Questions and Answers on a Minibinder for a Clostridium PTS Protein

The target is the PTS system enzyme IIBC component from Clostridium, possibly just one domain of it. The PTS is a bacterial system that takes up sugars and phosphorylates them on the way in. The site poses a mixed chemical problem. Target residues I53, L55, A57, V58, L121, A122 and M125 form a greasy surface, with M94 and M95 beside it. Close by lie the positive charge of R45, the negative charges of E44, E71 and E116, and the polar side chains of H69, S72 and Q117. A binder has to suit both characters at once.

Target sequence: MNLIEKDLIFKEDFVSLDQAFKCLSKRFLERGLVKQGYLEALMEREKNYPTGIDLTAVSQEFPNIAIPHTESMYCNVTKVIVIKLERDIVSKDMMNPDKDLNVKYLFMILNKDGGEQSNILAKIMEFATNKENISMLAASDSLDSIYDVVNKLNA

The starting binder is a 67-residue minibinder with three helices. Helix 1 does most of the work: F3, I4, I7 and I8 face the greasy surface, while D11, E15 and K17 reach polar or aromatic neighbors.

Starting design: DEFILRIILRDLVPEYKYASPNASLEELKRILSKLEEIKKEKPDLSEEAKELLDEAMDRVREAIRRQ

A model of the two together, with the target as the first chain:
């Protein structure tokens, strides 16, 4: 499965999930990755079903992530877009939606077929709960170095 | 690992509530069969994980009924 592409890796200094979604959805639309209505659907789903994941449950030093996604009808491709955030932003915890998490990475899932969601999620979780991967990702400051680490999701 | 399983199970609930017509009946039945297999094969799951598993199965059953 070819989930990760080099031009879908970003380093950003967003101040909120809302800002991130608005900015990234415009880029995705301009690149033909998503259909009209994607932003509104993405925001609505995150509001009702937050995607923040508390990885400190695995190890206290692990950074938290979010996996924002919406319905397959809005997607033209099956890809994972990875954003390393310069500053953590607040996301609600998927497992405890009243709880705020400070997240360092967004793994945004576009999934045009719908049937691969649990497989894609399993790959992301196996990647993000591996200590070596987290160490290398934390040390990666350029887009090329971030890509080299997250390209493991293509394996 | 129970942590990863819990995340996957939690994500399944909204996935099938918002599923497009592209989620085929056959695919939904395969997912339900897999969830039932997990319940049978892992009787020592935490109470929280068992509740998530039951909720996920209920949502997939509901999606099947709507087909």
């Amino acid at each position: 499965m070819n989930l990760i592409e080099k031009d879908l890796i970003f380093k950003e200094d967003f101040v909120s999930l809302d800002q991130a979604f608005k900015c990234l959805s415009k880029r995705f639309l301009e690149r033909g990755l998503v259909k009209q209505g994607y932003l509104e659907a993405l925001m609505e789903r995150e509001k009702n079903y937050p995607t923040g994941i508390d990885l400190t449950a695995v190890s206290q030093e692990f950074p938290n992530i979010a996996i924002p996604h919406t319905e397959s009808m809005y997607c033209n491709v099956t890809k994972v877009i990875v954003i390393k955030l310069e500053r953590d932003i607040v996301s609600k915890d998927m497992m405890n939606p009243d709880k705020d998490l400070n997240v360092k990475y967004l793994f945004m899932i576009l999934n045009k077929d719908g049937g691969e969601q649990s497989n894609i999620l399993a790959k992301i979780m196996e990647f993000a709960t591996n200590k070596e991967n987290i160490s290398m990702l934390a040390a990666s400051d350029s887009l090329d170095s971030i890509y080299d680490v997250v390209n493991k999701l293509n394996a | 690992d129970e942590f990863i399983l819990r995340i996957i199970l939690r994500d399944l609930v909204p996935e099938y509530k918002y599923a497009s017509p592209n989620a085929s009946l056959e695919e939904l039945k395969r997912i339900l069969s897999k969830l039932e297999e997990i319940k049978k094969e892992k009787p020592d799951l935490s109470e929280e994980a068992k509740e998530l598993l039951d909720e996920a199965m209920d949502r997939v059953r509901e999606a099947i009924r709507r087909q």

Every structure and every outcome below is a computer prediction; nothing here has been measured. Each trial starts from the best design so far.

1. Q: V13 sits on helix 1 of the binder. What does V13I do?
A: It is predicted to be helpful, and it becomes the best design so far. Neither V13 nor I13 has a steady contact with the target, so the gain isn't explained at the position itself. Elsewhere, the binder's N22 side chain gains an H-bond to the backbone of target K112. The larger isoleucine may pack better within the binder, but that is only an inference.

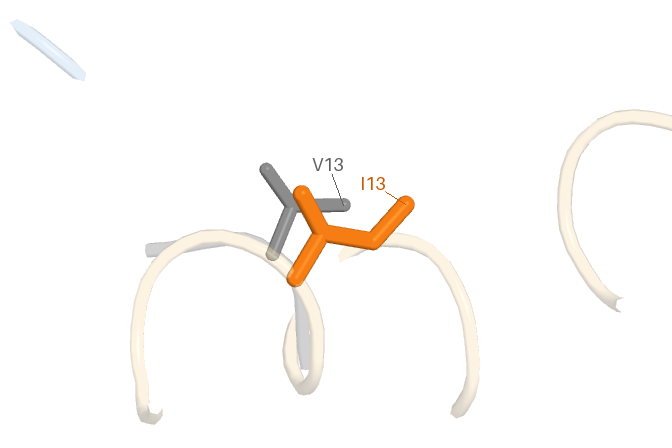
V13I in close-up, with the old side chain gray and the new one orange; target residues would be blue, but none is close enough to be drawn. Each close-up shows one of several predicted models, with close polar atoms joined by dashes; only those that persist from model to model count as bonds in the text.

2. Q: R10Y and E15L change helix 1, and A23N changes the loop after it. How does the trio fare?
A: The predicted effect is strongly negative, and the mutations are dropped. Before, R10 lies against target M94 and M95, E15 rests on Q117, and A23 only grazes D113 and G115. The model gives no trustworthy placement for the new side chains. Losing the charge of E15 in a polar neighborhood is one plausible cause, though the three mutations can't be separated.

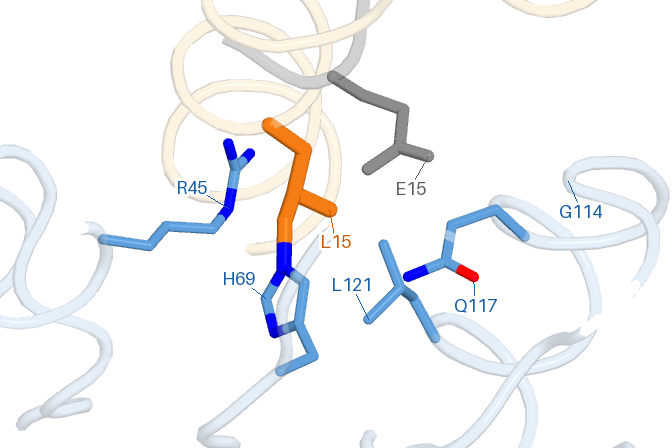
E15L in close-up, with target residues R45, H69, G114, Q117 and L121.

3. Q: I8N, Y16N and Y18W all fall on helix 1. Do they help together?
A: No, they are predicted to be very harmful, and the best design so far stands. I8 sits against target L121 and A122, whereas Y16 has slight contact with G114 and G115, and Y18 with E71. The variant's contacts can't be read with confidence. Polar asparagine is a poor match for the greasy spot that I8 fills, which makes I8N a reasonable suspect but not a proven one.

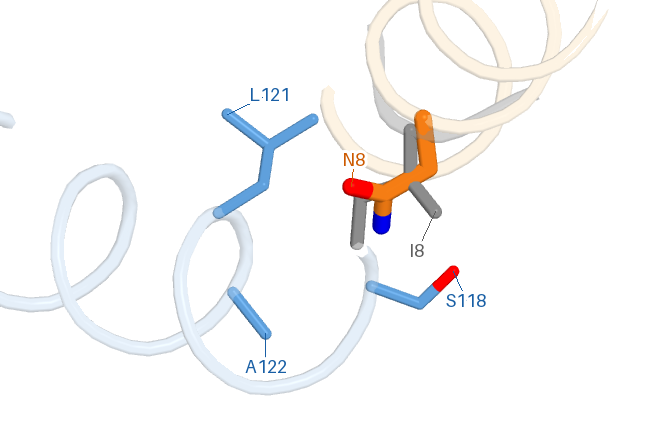
I8N in close-up, with target residues S118, L121 and A122.

4. Q: What happens when I7L, Y16Q and K17E are made together on helix 1?
A: The predicted effect is negative, and by a wide margin, so none is kept. In the parent, I7 nestles among target I53, M94, M95, L121 and M125, Y16 lightly meets G114 and G115, and K17 H-bonds to Y49. The new arrangement is too uncertain to interpret. I7L keeps a greasy side chain of the same size, while K17E reverses a charge, so K17E may matter more; the trial doesn't settle it.

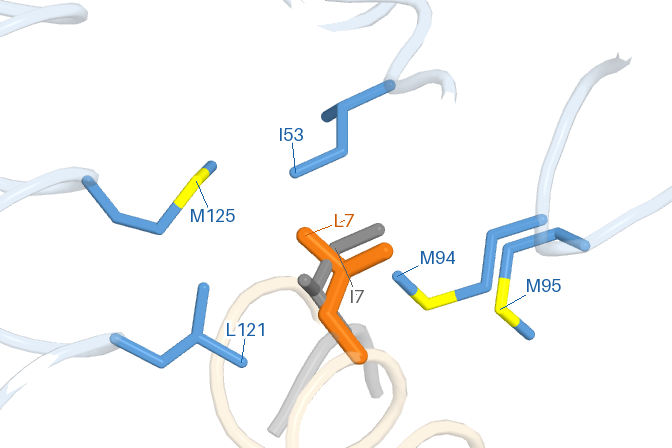
I7L in close-up, with target residues I53, M94, M95, L121 and M125.

5. Q: Does helix 1 accept I7Y, D11Q and K17W at once?
A: This trial is predicted to be severely harmful, and the best design so far is unchanged. I7 starts in its greasy setting, and K17 H-bonds to target Y49. D11 forms a salt bridge with R45, H-bonds to H69 and Q117, and touches M94 and L121. No dependable pose shows what replaces these contacts. Glutamine has no charge to pair with R45, a likely cost, but the other two mutations may share the blame.

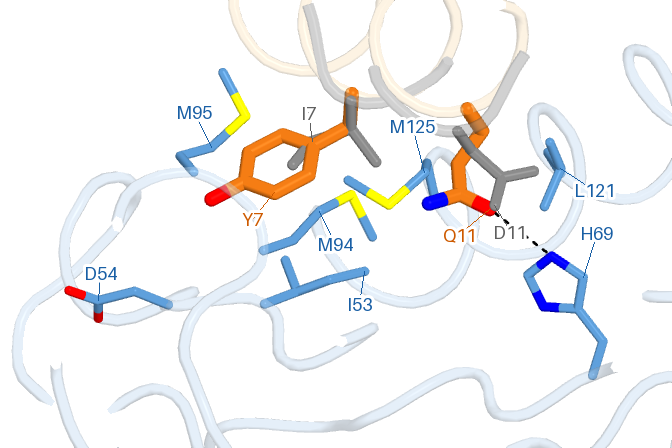
I7Y and D11Q in close-up, with target residues I53, D54, H69, M94, M95, L121 and M125.

6. Q: What if D11H is made alone?
A: It is predicted to be very harmful, and D11 stays. This trial isolates the position. H11 still H-bonds to target H69 and lies against H69, Q117 and L121, but the salt bridge with R45, the H-bond to Q117 and the contact with M94 are gone. The lost charge pair is the likeliest reason, at least in this background.

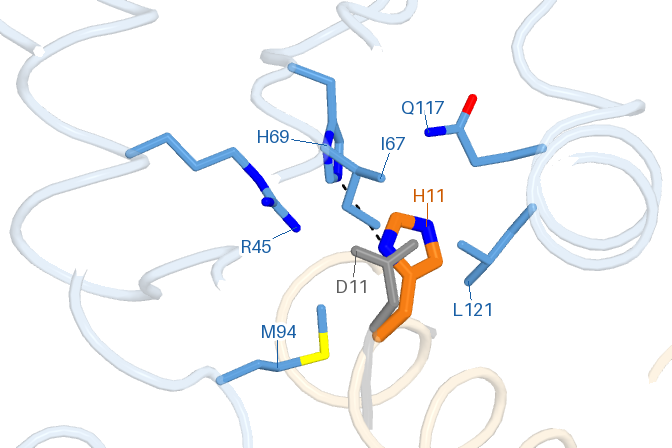
D11H in close-up, with target residues R45, I67, H69, M94, Q117 and L121.

7. Q: E15K reverses a charge on helix 1. Is that tolerated?
A: It is not: the predicted effect is strongly negative, and E15 remains. E15 rests on target Q117, in the neighborhood of R45. The modelled position of K15 isn't reliable enough to list new contacts. Since this is a single mutation, the loss belongs to it, and a positive side chain near positive R45 would be expected to meet repulsion.

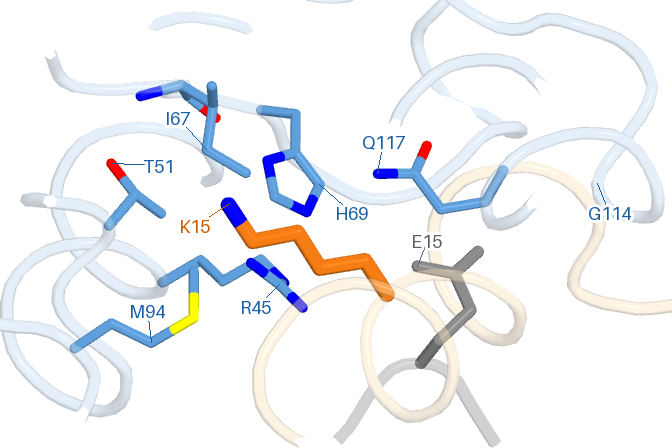
E15K in close-up, with the variant laid onto the earlier design's pose and target residues R45, T51, I67, H69, M94, G114 and Q117 drawn.

8. Q: F3D and R10Q alter helix 1, while N22Q alters the loop. What is the result?
A: They are predicted to be very harmful together, and the parent is kept. F3 fills a greasy patch made by target I53, L55, A57, V58 and M125. R10 covers M94 and M95, and N22 H-bonds to S72 and to the backbone of K112 while touching D113. The variant's interface can't be resolved. Putting a negative charge where F3 sits is probably costly, although the other mutations aren't ruled out.

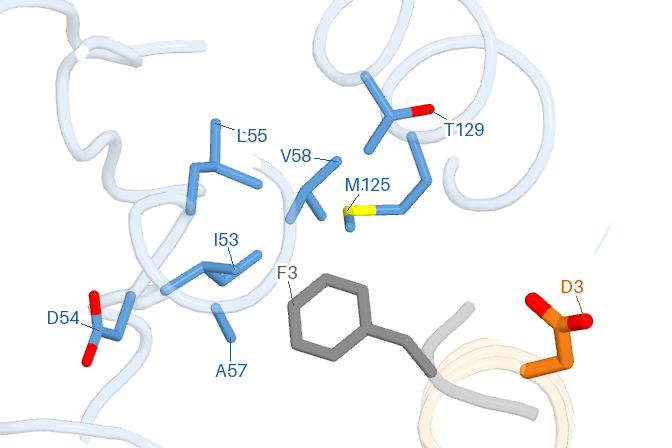
F3D in close-up, with the variant laid onto the earlier design's pose and target residues I53, D54, L55, A57, V58, M125 and T129 drawn.

9. Q: F3A, R10L and D11T are all on helix 1. Can smaller or uncharged side chains serve there?
A: Not in this combination, which is predicted to be far worse and isn't carried forward. The parent has F3 in its greasy patch, R10 over target M94 and M95, and D11 paired with R45. The model offers no clear replacement contacts. Alanine has much less surface than phenylalanine, and threonine lacks aspartate's charge, so either loss could contribute.

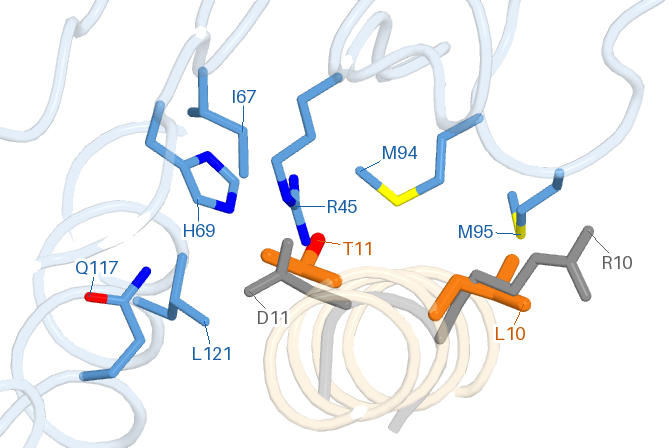
R10L and D11T in close-up, with target residues R45, I67, H69, M94, M95, Q117 and L121.

10. Q: A23 sits in the loop between helices 1 and 2. What does A23L do?
A: It is predicted to be harmless, with no real change either way, so the best design so far stays as it is. A23 only grazes target D113 and G115, whereas L23 rests on G114. The binder's E27 also no longer sits close to the like-charged E116. Glycine has no side chain for leucine to grip, which may be why the new contact adds little.

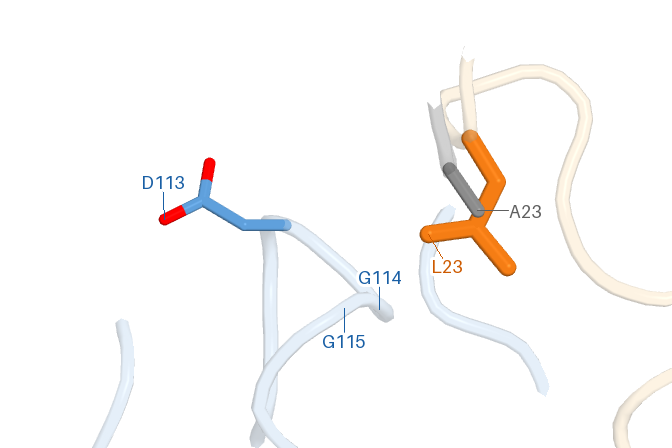
A23L in close-up, with target residues D113, G114 and G115.

11. Q: How do I7K, L12I and Y16A behave together on helix 1?
A: The trio is predicted to be very harmful, and all three are discarded. I7 begins among target I53, M94, M95, L121 and M125, while L12 lightly touches S118 and Y16 lightly touches G114 and G115. What the new side chains contact is unclear. Lysine's charge suits a greasy setting badly, so I7K is a natural suspect, though it isn't tested alone.

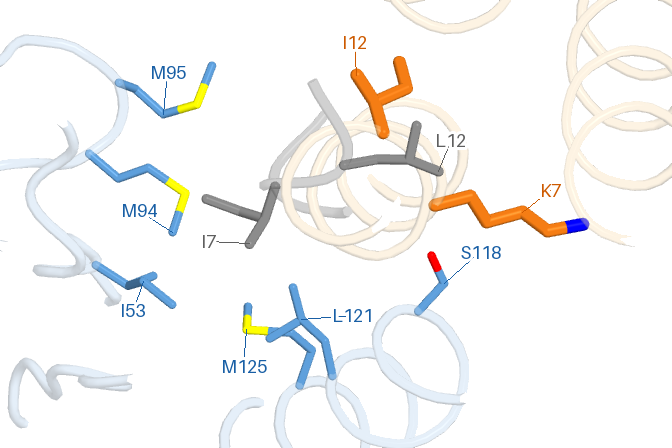
I7K and L12I in close-up, with the variant laid onto the earlier design's pose and target residues I53, M94, M95, S118, L121 and M125 drawn.

12. Q: D11H returns, now with P14N on helix 1 and D54H on the binder's helix 3. Does the company matter?
A: It seems to: the set is predicted to be helpful and becomes the best design so far. H11 lies against target H69, Q117 and L121, without D11's salt bridge to R45. N14 keeps P14's contact with Y49, and the binder's residue 54 has no steady contact before or after. Meanwhile E15 gains an H-bond to H69, K17 rests on Y49 and Y18 rests on R45, although I7 loses M94 and L121. These new contacts may offset the lost charge pair, but whether P14N, D54H or both make H11 acceptable is unknown.

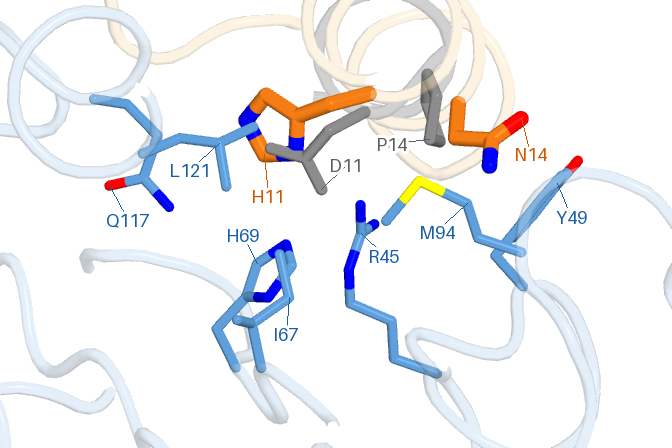
D11H and P14N in close-up, with target residues R45, Y49, I67, H69, M94, Q117 and L121.

13. Q: E15D and K17R keep their charges on helix 1, while K34E reverses one on helix 2. What follows?
A: The predicted effect is positive, and all three mutations join the best design so far. D15 keeps E15's salt bridge with target R45 and its H-bond to H69, and R17 still rests on Y49. Residue 34 has no steady contact in either form. H11 now H-bonds to H69 and touches M94, and Y18 reaches E44. Keeping the charges at 15 and 17 plausibly preserves the contacts there, but the source of the gain isn't isolated.

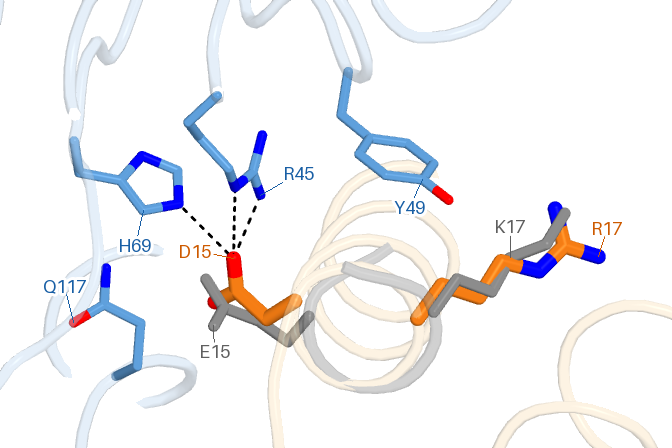
E15D and K17R in close-up, with target residues R45, Y49, H69 and Q117.

14. Q: R59 lies on helix 3, with no steady target contact. Is R59E therefore safe?
A: It is predicted to be very harmful, and R59 stays. E59 doesn't contact the target either. Elsewhere, A19 loses its contact with target E71 and N22 its H-bond to S72, while I8 touches S118 and the R30 side chain H-bonds to the backbone of G114. These mixed shifts don't explain so large a loss.

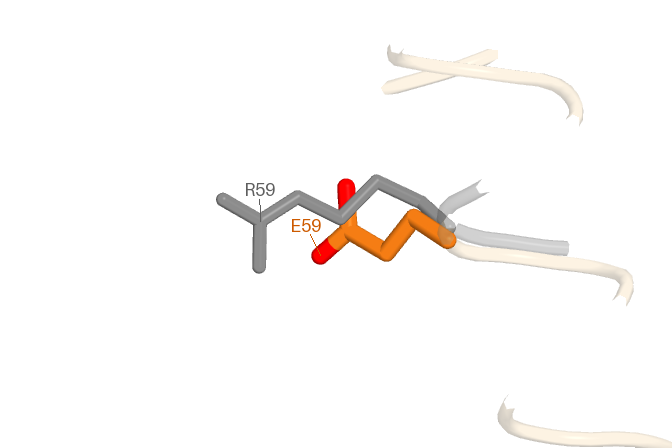
R59E in close-up, with the old binder laid onto the new pose; no target residue is close enough to be drawn.

15. Q: D15T is on helix 1, N22D in the loop and E27S on helix 2. What do they do together?
A: They are predicted to be harmful, though less drastically than many earlier sets, and none is kept. D15 loses its salt bridge with target R45 and its H-bond to H69, leaving T15 with only slight contact with R45. D22 still H-bonds to S72, now including its backbone. S27 removes a negative charge that sat near E116. The lost charge pair at position 15 is the likeliest cost, but it isn't isolated.

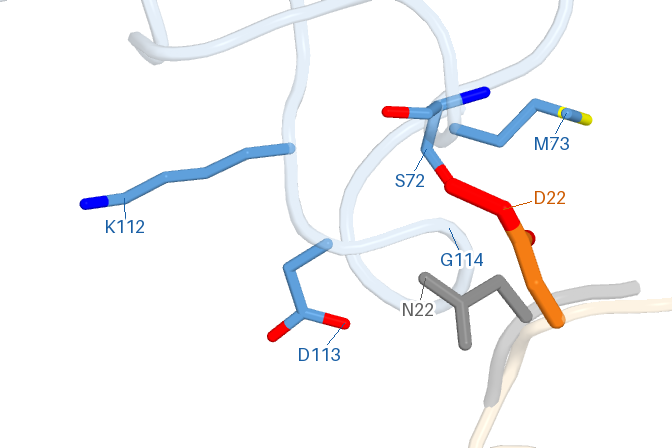
N22D in close-up, with target residues S72, M73, K112, D113 and G114.

16. Q: Y18I is on helix 1, with E27F and R30D on helix 2. Can the binder absorb all three?
A: It can't, according to the model: the predicted effect is strongly negative, and the parent is retained. Y18 touches target E44, R45, Y49 and E71, and R30 forms a salt bridge with E116; I18 and D30 have no steady contact. F27 has none either, and D15 loses its links to R45 and H69. Losing charge pairs and the aromatic contact together fits the result, without showing which mutation matters most.

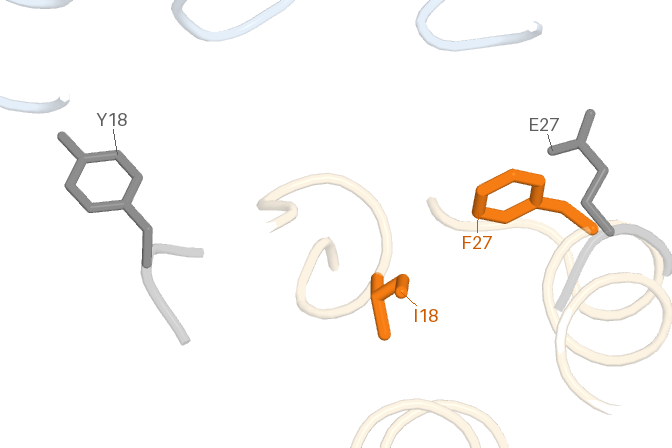
Y18I and E27F in close-up, with the old binder laid onto the new pose; no target residue is close enough to be drawn.

The trials end here, and the overall best is the design from trial 13. It carries D11H, V13I, P14N, E15D, K17R, K34E and D54H, and it is predicted to be far better than the start.

Final design: DEFILRIILRHLINDYRYASPNASLEELKRILSELEEIKKEKPDLSEEAKELLHEAMDRVREAIRRQ

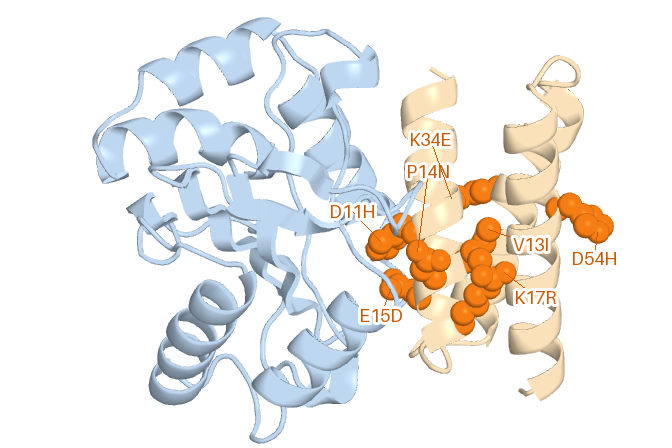
The whole final complex, with the target pale blue, the binder pale orange and the side chains that differ from the start shown as orange spheres.

What does this target want from a binder? The predictions favor a first helix that is greasy at one end and charged or polar further along. F3, I4, I7 and I8 cover the greasy surface. Every set that changes F3, I7 or I8 is predicted to do badly, even with the mild I7L, so keeping them is prudent, though none is tested alone; I4 is never changed.

Position 15 has the clearest lesson: a negative side chain suits R45 and H69. Lysine fails there alone, and leucine and threonine fail in company. At position 17, arginine appears in a successful set, while glutamate and tryptophan appear in failed ones, so a positive side chain near Y49 looks sensible. R10, over M94 and M95, is best left alone, since tyrosine, glutamine and leucine all occur in failed sets. Y18 and R30 also seem worth keeping, on less evidence.

Position 11 depends on its surroundings: histidine fails alone but is accepted alongside P14N and D54H. In the loop, N22 can H-bond to S72, and A23 tolerates leucine without benefit. Avoid placing charge on the greasy surface or positive charge at position 15. Finally, don't assume that residues away from the interface are free to change: V13I is predicted to help and R59E to do great harm, and neither result is explained by direct contacts.